# Substitutions in a minibinder against a Chitinophagaceae nuclear transport factor 2 family protein

The target is a nuclear transport factor 2 family protein from Chitinophagaceae.

Target sequence: MSNQPNEARIEQDLNELIQYLVGFCADLIEKYGEFFPVGAYLDVSGGLVPLGVYEGNEQPESAAVIAQYQKVFGKLVAQGSATAWAIAWDARVTGENYPEGTDAVVLDTWHGLAKRQVQYTFPYHLEEGIATFPDNWWGVYTDEENIQ

Starting binder sequence: QNPNFSMDKEIYDIIKFQLKLYQKLLKKTTDPELREKIKAVIKSSKELLEEGEYTGEQTFDFSLN

The two are predicted to dock like this:
Amino acid sequence: MSNQPNEARIEQDLNELIQYLVGFCADLIEKYGEFFPVGAYLDVSGGLVPLGVYEGNEQPESAAVIAQYQKVFGKLVAQGSATAWAIAWDARVTGENYPEGTDAVVLDTWHGLAKRQVQYTFPYHLEEGIATFPDNWWGVYTDEENIQ
Amino acid sequence: QNPNFSMDKEIYDIIKFQLKLYQKLLKKTTDPELREKIKAVIKSSKELLEEGEYTGEQTFDFSLN
């Protein structure tokens, strides 16, 4: 059933990327506290491919690293090598449940079958070297490409 | 299904530079679970460079650890 279950396939693919990257970020948060963004994509076989992208220094600004990931992933998509991707980073964010702010893992996600792309935000707090993620994450649409 | 992957020189150079930084990070990381994830990034990056180099420059790469 290739076309009718696109939503199920999109959810499954994005969940795989999100689970991998949030787990990676949790490890980095627990070990280092604050860190550079991380990313991964799904290849045409559905294999998860983690990828490292830095600018040319050891402590680059997150925005610059995110931009480099977007450039690499955009090329991989254009060449038919990636079907979905995600970029995760550490940020301080506000939202309806966090008017004073919270630490969060933020992910930009992209899926080739999706009508709209989503940014996910997973609040966390670090206590005694353990990062915990409350069950109050949210998603926001970042693009309406497939509607047009 | 599509085995052809090509990588322009700018993207190739970005990944090659980042691979060196991840290798330095691995050397300084002692946590086993984090080391495993860093190693996965290094492995994927090496595989991507080998594919790009093979299709773009017909050069032999003798890979480093």

All structures and effects on binding described here are computed, and none has been tested by experiment.

## 1. Position 6

Substituting S to Y at position 6, in the binder's N-terminal loop, leaves predicted binding unchanged. The model cannot place the binder reliably on the target with either the small hydroxyl or the aromatic ring, so no contacts can be assigned. The starting design remains the parent sequence.

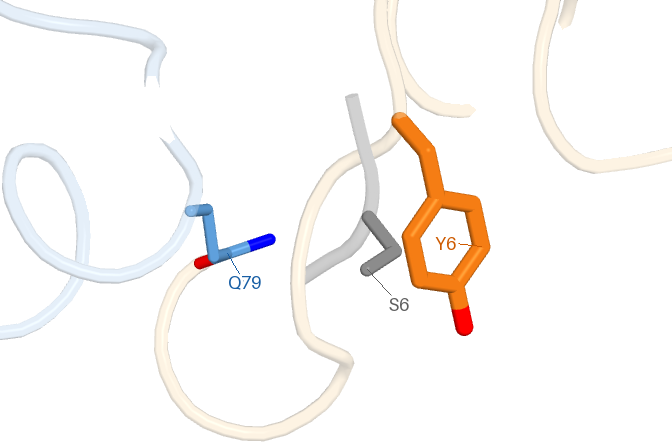
S to Y at position 6 near target Q79, with the old side chain in gray, the new one in orange and target residues in blue. The close-ups each come from a single predicted structure, whose polar contacts are dashed; the text goes by what most predictions agree on, which may be fewer bonds.

## 2. Position 24

With K to R at position 24, in the binder's first helix, computed binding stays about level. The substitution preserves the positive charge, and the binding mode is as uncertain as before. It is not kept.

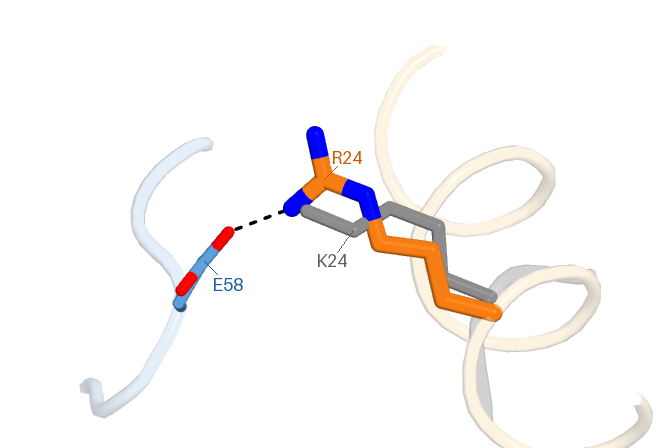
K to R at position 24, shown with target E58.

## 3. Positions 34 and 38

Combining L to H at position 34 with I to V at position 38 gives a poorer predicted binder. Both lie in the second helix and both reduce its hydrophobic surface, but without a reliable placement before or after, contacts cannot explain the loss. Neither substitution can be blamed alone, and both are dropped.

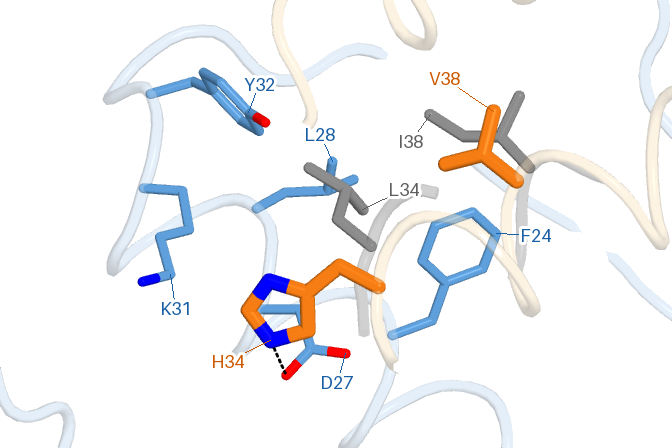
L to H at position 34 and I to V at position 38, with target F24, D27, L28, K31 and Y32.

## 4. Position 38

Predicted binding is essentially unchanged by I to Y at position 38. A larger, aromatic side chain on the second helix still leaves the binder's placement unresolved, and the parent sequence stands.

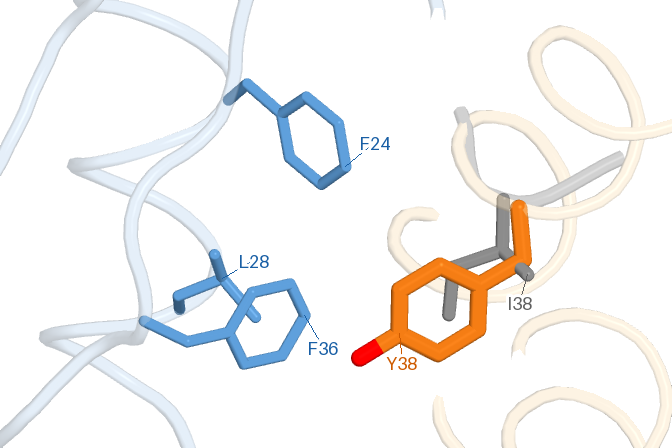
I to Y at position 38, shown with target F24, L28 and F36.

## 5. Position 40

A to K at position 40 makes the design about as likely to bind as the parent sequence, by the model. Adding a long, positively charged side chain to the second helix yields no defined interface, so A40 stays.

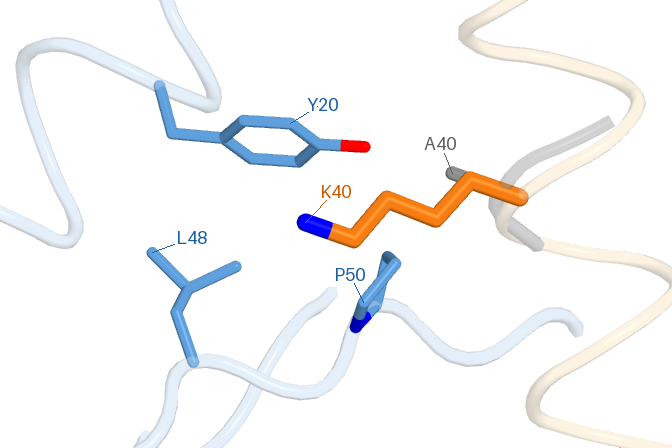
A to K at position 40, shown with target Y20, L48 and P50.

## 6. Positions 15 and 21

This design pairs I to L at position 15 with L to F at position 21, and computed binding goes up. For the first time, the model places the binder with confidence. Of these two first-helix residues, F21 rests against target F36 and Y54, while L15 has no consistent partner. An aromatic ring plausibly suits that aromatic patch, although the design does not separate the two substitutions. Both enter the parent sequence.

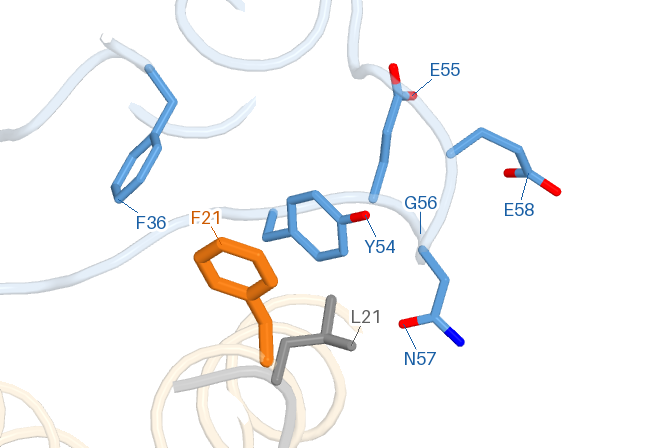
L to F at position 21, shown with target F36, Y54, E55, G56, N57 and E58.

## 7. Position 14

Predicted binding is improved by I to S at position 14, in the first helix. The binder's I14 lies against target V53, Q68 and V72, whereas S14 only grazes these residues and Y54. Since less side-chain contact accompanies a better result, a small polar residue may let the helix sit more comfortably beside the target's loop at V53 and Y54. S14 is carried forward.

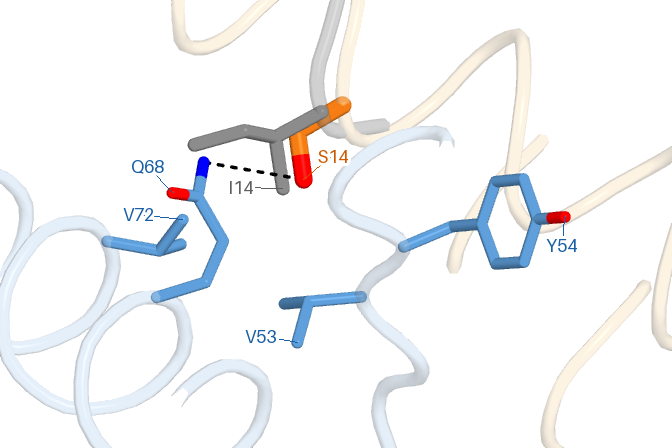
I to S at position 14, shown with target V53, Y54, Q68 and V72.

## 8. Position 48

With L to V at position 48, the design is predicted to bind much more weakly. L48, in the binder's second helix, nestles against target L51, but the shorter valine makes only glancing contact with L51 and Y41. A new hydrogen bond from binder S14 to the backbone of target Y54 does not compensate. Leucine's reach appears to matter here, and valine's lower helix propensity may add to the cost. L48 is retained.

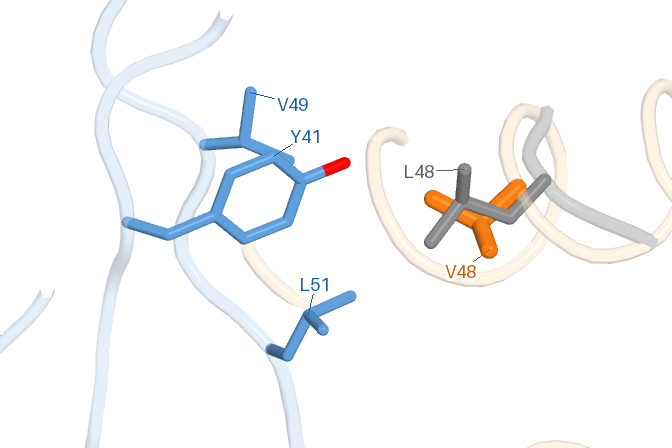
L to V at position 48, shown with target Y41, V49 and L51.

## 9. Positions 10 and 37

Together, E to K at position 10 and K to R at position 37 send computed binding sharply down. In the parent sequence, E10 on the first helix forms a salt bridge with target K71, and K37 on the second lies against target F24 and pairs with D27. After the substitutions, the binder has no reliable placement. Putting a positive charge opposite K71 is the likelier cause, since arginine preserves the charge at 37, but the two effects are not separated. Neither substitution is kept.

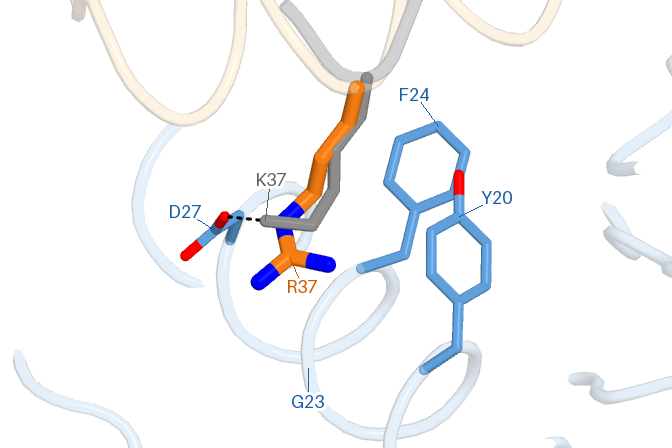
K to R at position 37, shown with target Y20, G23, F24 and D27.

## 10. Position 4

N to D at position 4 makes the design less likely to bind, by the model. N4, in the N-terminal loop, brushes target Q79, while the negatively charged D4 has no steady partner. Elsewhere, binder K28 gains contact with target Y32. These small shifts do not clearly explain the decline, and N4 stays.

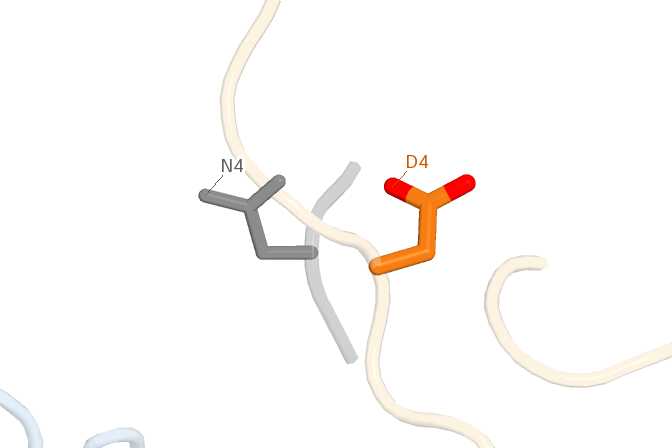
N to D at position 4, with no target residue close enough to be drawn.

## 11. Position 34

The substitution L to Q at position 34 produces a far poorer predicted binder. L34 sits against a helical patch of the target formed by F24, D27, L28, K31 and Y32, and with glutamine the model no longer finds a dependable binding mode. A polar amide is probably ill suited to covering F24 and L28, which also fits the loss in design 3, where histidine occupies this position. The parent sequence keeps L34.

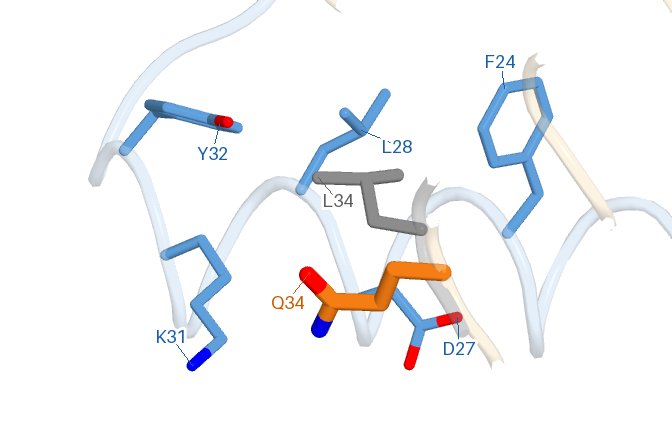
L to Q at position 34, shown with target F24, D27, L28, K31 and Y32.

## 12. Position 40

Predicted binding is reduced by A to V at position 40. The binder's A40 lightly touches target Y20 and P50. Valine makes firmer contact with P50, and binder K28 gains contact with target Y32, so the contacts do not account for the loss. One possibility is that a beta-branched residue suits the helix less well than alanine or the lysine of design 5. The substitution is discarded.

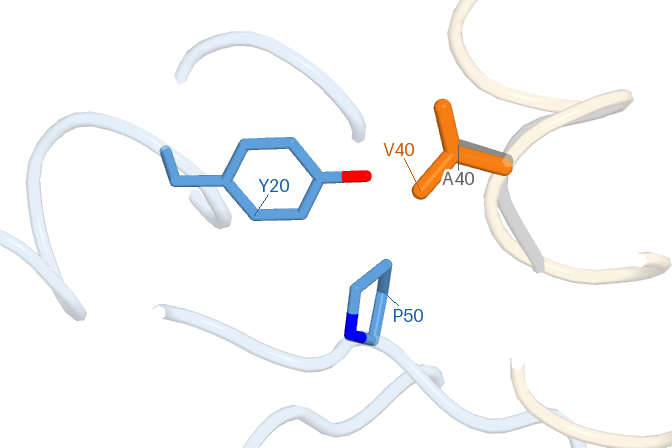
A to V at position 40, shown with target Y20 and P50.

## 13. Position 18

With Q to G at position 18, the design is predicted to bind much more tightly. Q18, in the first helix, presses against target G52, V53 and Y54, which glycine only skims. Meanwhile, binder S14 gains a backbone-to-backbone hydrogen bond with target Y54, and binder S45 gains a hydrogen bond to the backbone of target G52. Removing the side chain apparently lets this target loop approach both helices, outweighing glycine's usual cost to helix stability. G18 joins the parent sequence.

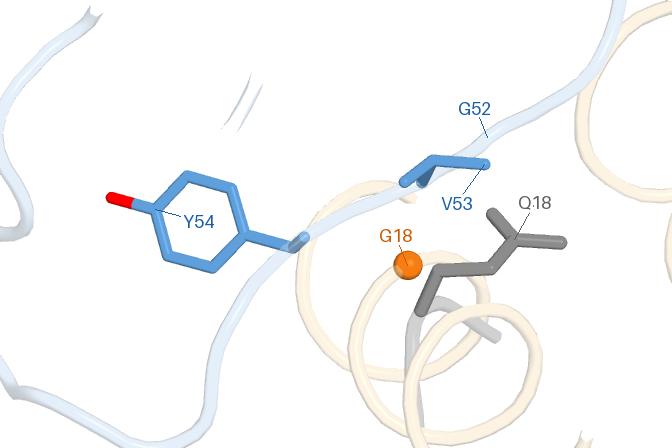
Q to G at position 18, shown with target G52, V53 and Y54.

## 14. Positions 15 and 21

Reverting L to I at position 15 and F to L at position 21 leaves computed binding about the same. L15 now grazes target L51, G52, V53 and V72, whereas I15 rests on V72 alone, and L21 meets target F36 and Y54 just as F21 does. Binder Y22 gains contact with target F24, and binder E10 no longer lies against target K71. With S14 and G18 present, the pair from design 6 appears dispensable, but the reversion offers no gain, so L15 and F21 stay.

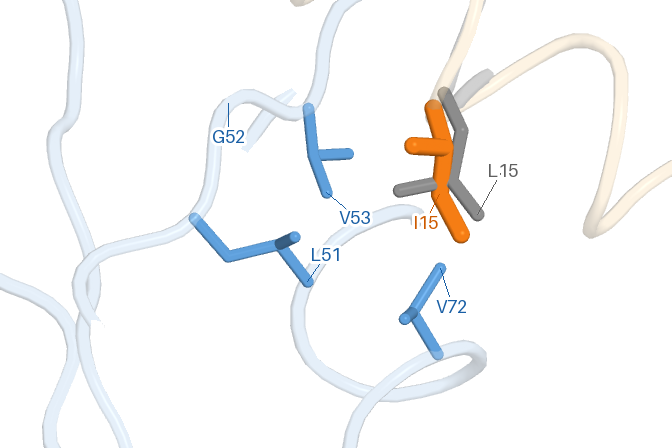
L to I at position 15, shown with target L51, G52, V53 and V72.

## 15. Position 22

Computed binding goes down with Y to R at position 22, in the first helix. Y22 lies against target G52. Arginine keeps that contact and adds hydrogen bonds to target Y69 and the backbone of V53, while binder S14 settles against V53. The added contacts do not explain the decline, though partly burying a charge may cost more than they return. Y22 is retained.

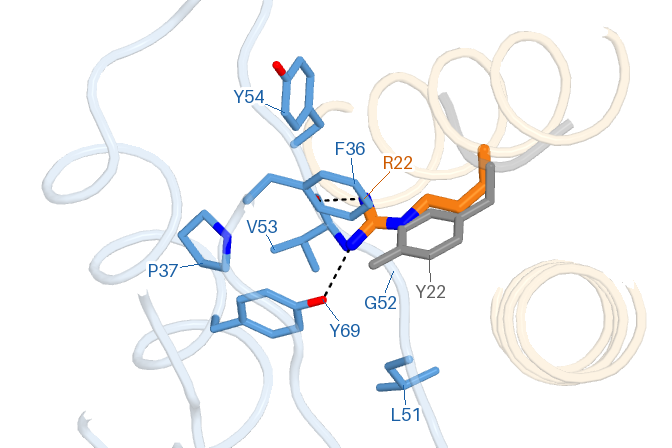
Y to R at position 22, shown with target F36, P37, L51, G52, V53, Y54 and Y69.

## 16. Position 34

L to F at position 34 has no appreciable effect on predicted binding. Both side chains cover target F24, D27, L28 and K31, and new contacts of binder E10 with target Q68 and binder Y22 with target F24 bring no net gain. Taken with designs 3 and 11, this suggests that the position needs a hydrophobic side chain but tolerates different shapes. L34 remains.

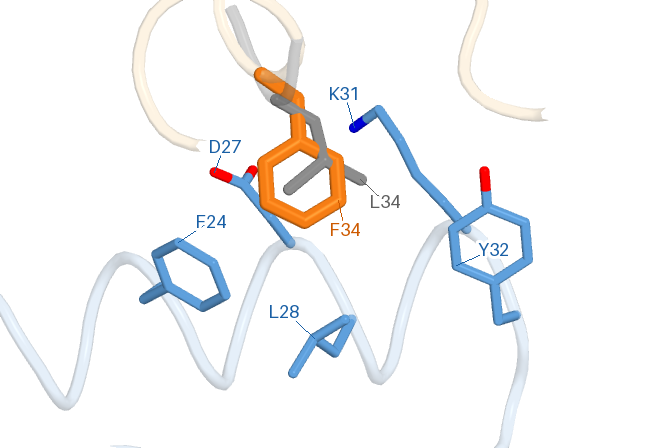
L to F at position 34, shown with target F24, D27, L28, K31 and Y32.

## 17. Position 17

After F to Y at position 17, the design is an equally good predicted binder. Either ring extends from the first helix to lie along target Y54, E55 and G56, and the added hydroxyl gains no hydrogen bond to the target. The parent sequence keeps F17.

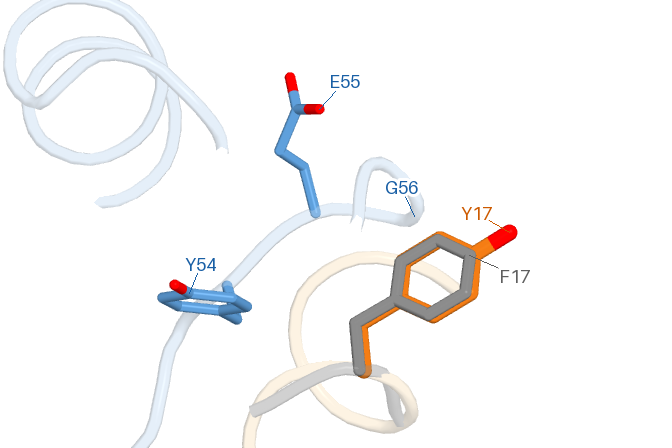
F to Y at position 17, shown with target Y54, E55 and G56.

## 18. Position 6

Predicted binding holds steady with S to A at position 6. S6 hydrogen-bonds to target Q79 through both its backbone and its side chain, and alanine preserves only the backbone bond. The hydroxyl therefore seems to contribute little. The substitution is not adopted.

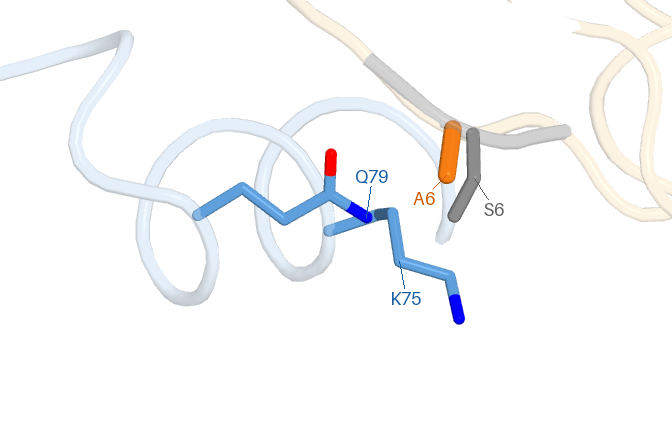
S to A at position 6, shown with target K75 and Q79.

## Final design and target preferences

The best design overall is design 13, a far better predicted binder than the starting sequence, with a confidently modeled interface. It carries I to S at position 14, I to L at position 15, Q to G at position 18 and L to F at position 21.

Final binder sequence: QNPNFSMDKEIYDSLKFGLKFYQKLLKKTTDPELREKIKAVIKSSKELLEEGEYTGEQTFDFSLN

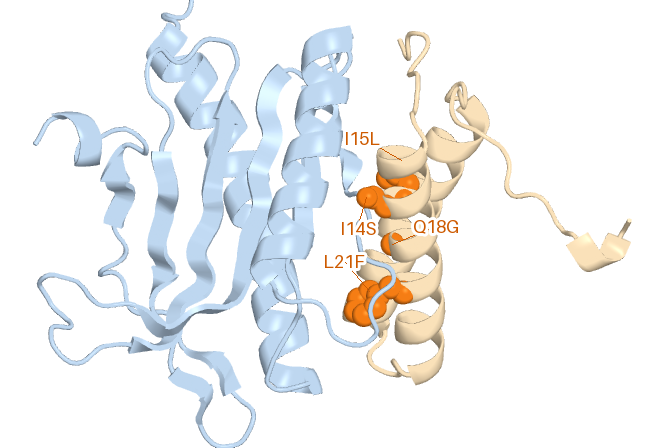
The final complex, with the target in pale blue, the binder in pale orange and side chains that differ from the start as orange spheres.

The predictions favor a binder that leaves room for the target's loop from G52 to Y54. Small residues at binder positions 14 and 18 appear to provide it, with S14 and S45 hydrogen-bonding to the loop's backbone. Alongside, F or Y at position 17 covers target Y54 to G56, and F or L at position 21 meets target F36 and Y54.

On the second helix, the model favors L or F at position 34 against target F24 and L28, and leucine at position 48 against target L51 and L76. Binder F5, I11 and V41 make further hydrophobic contacts, though they are not varied here. The modeled salt bridges suggest keeping binder E10 opposite target K71, binder K37 opposite target D27, and binder D31 opposite target K31.

The predictions argue against bulky residues at binder positions 14 and 18, a polar residue at 34, valine at 40 or 48, arginine at 22, aspartate at 4 and, probably, a positive charge at 10. Extra contacts alone do not guarantee better predicted binding to this target, and the largest gain comes from removing a side chain.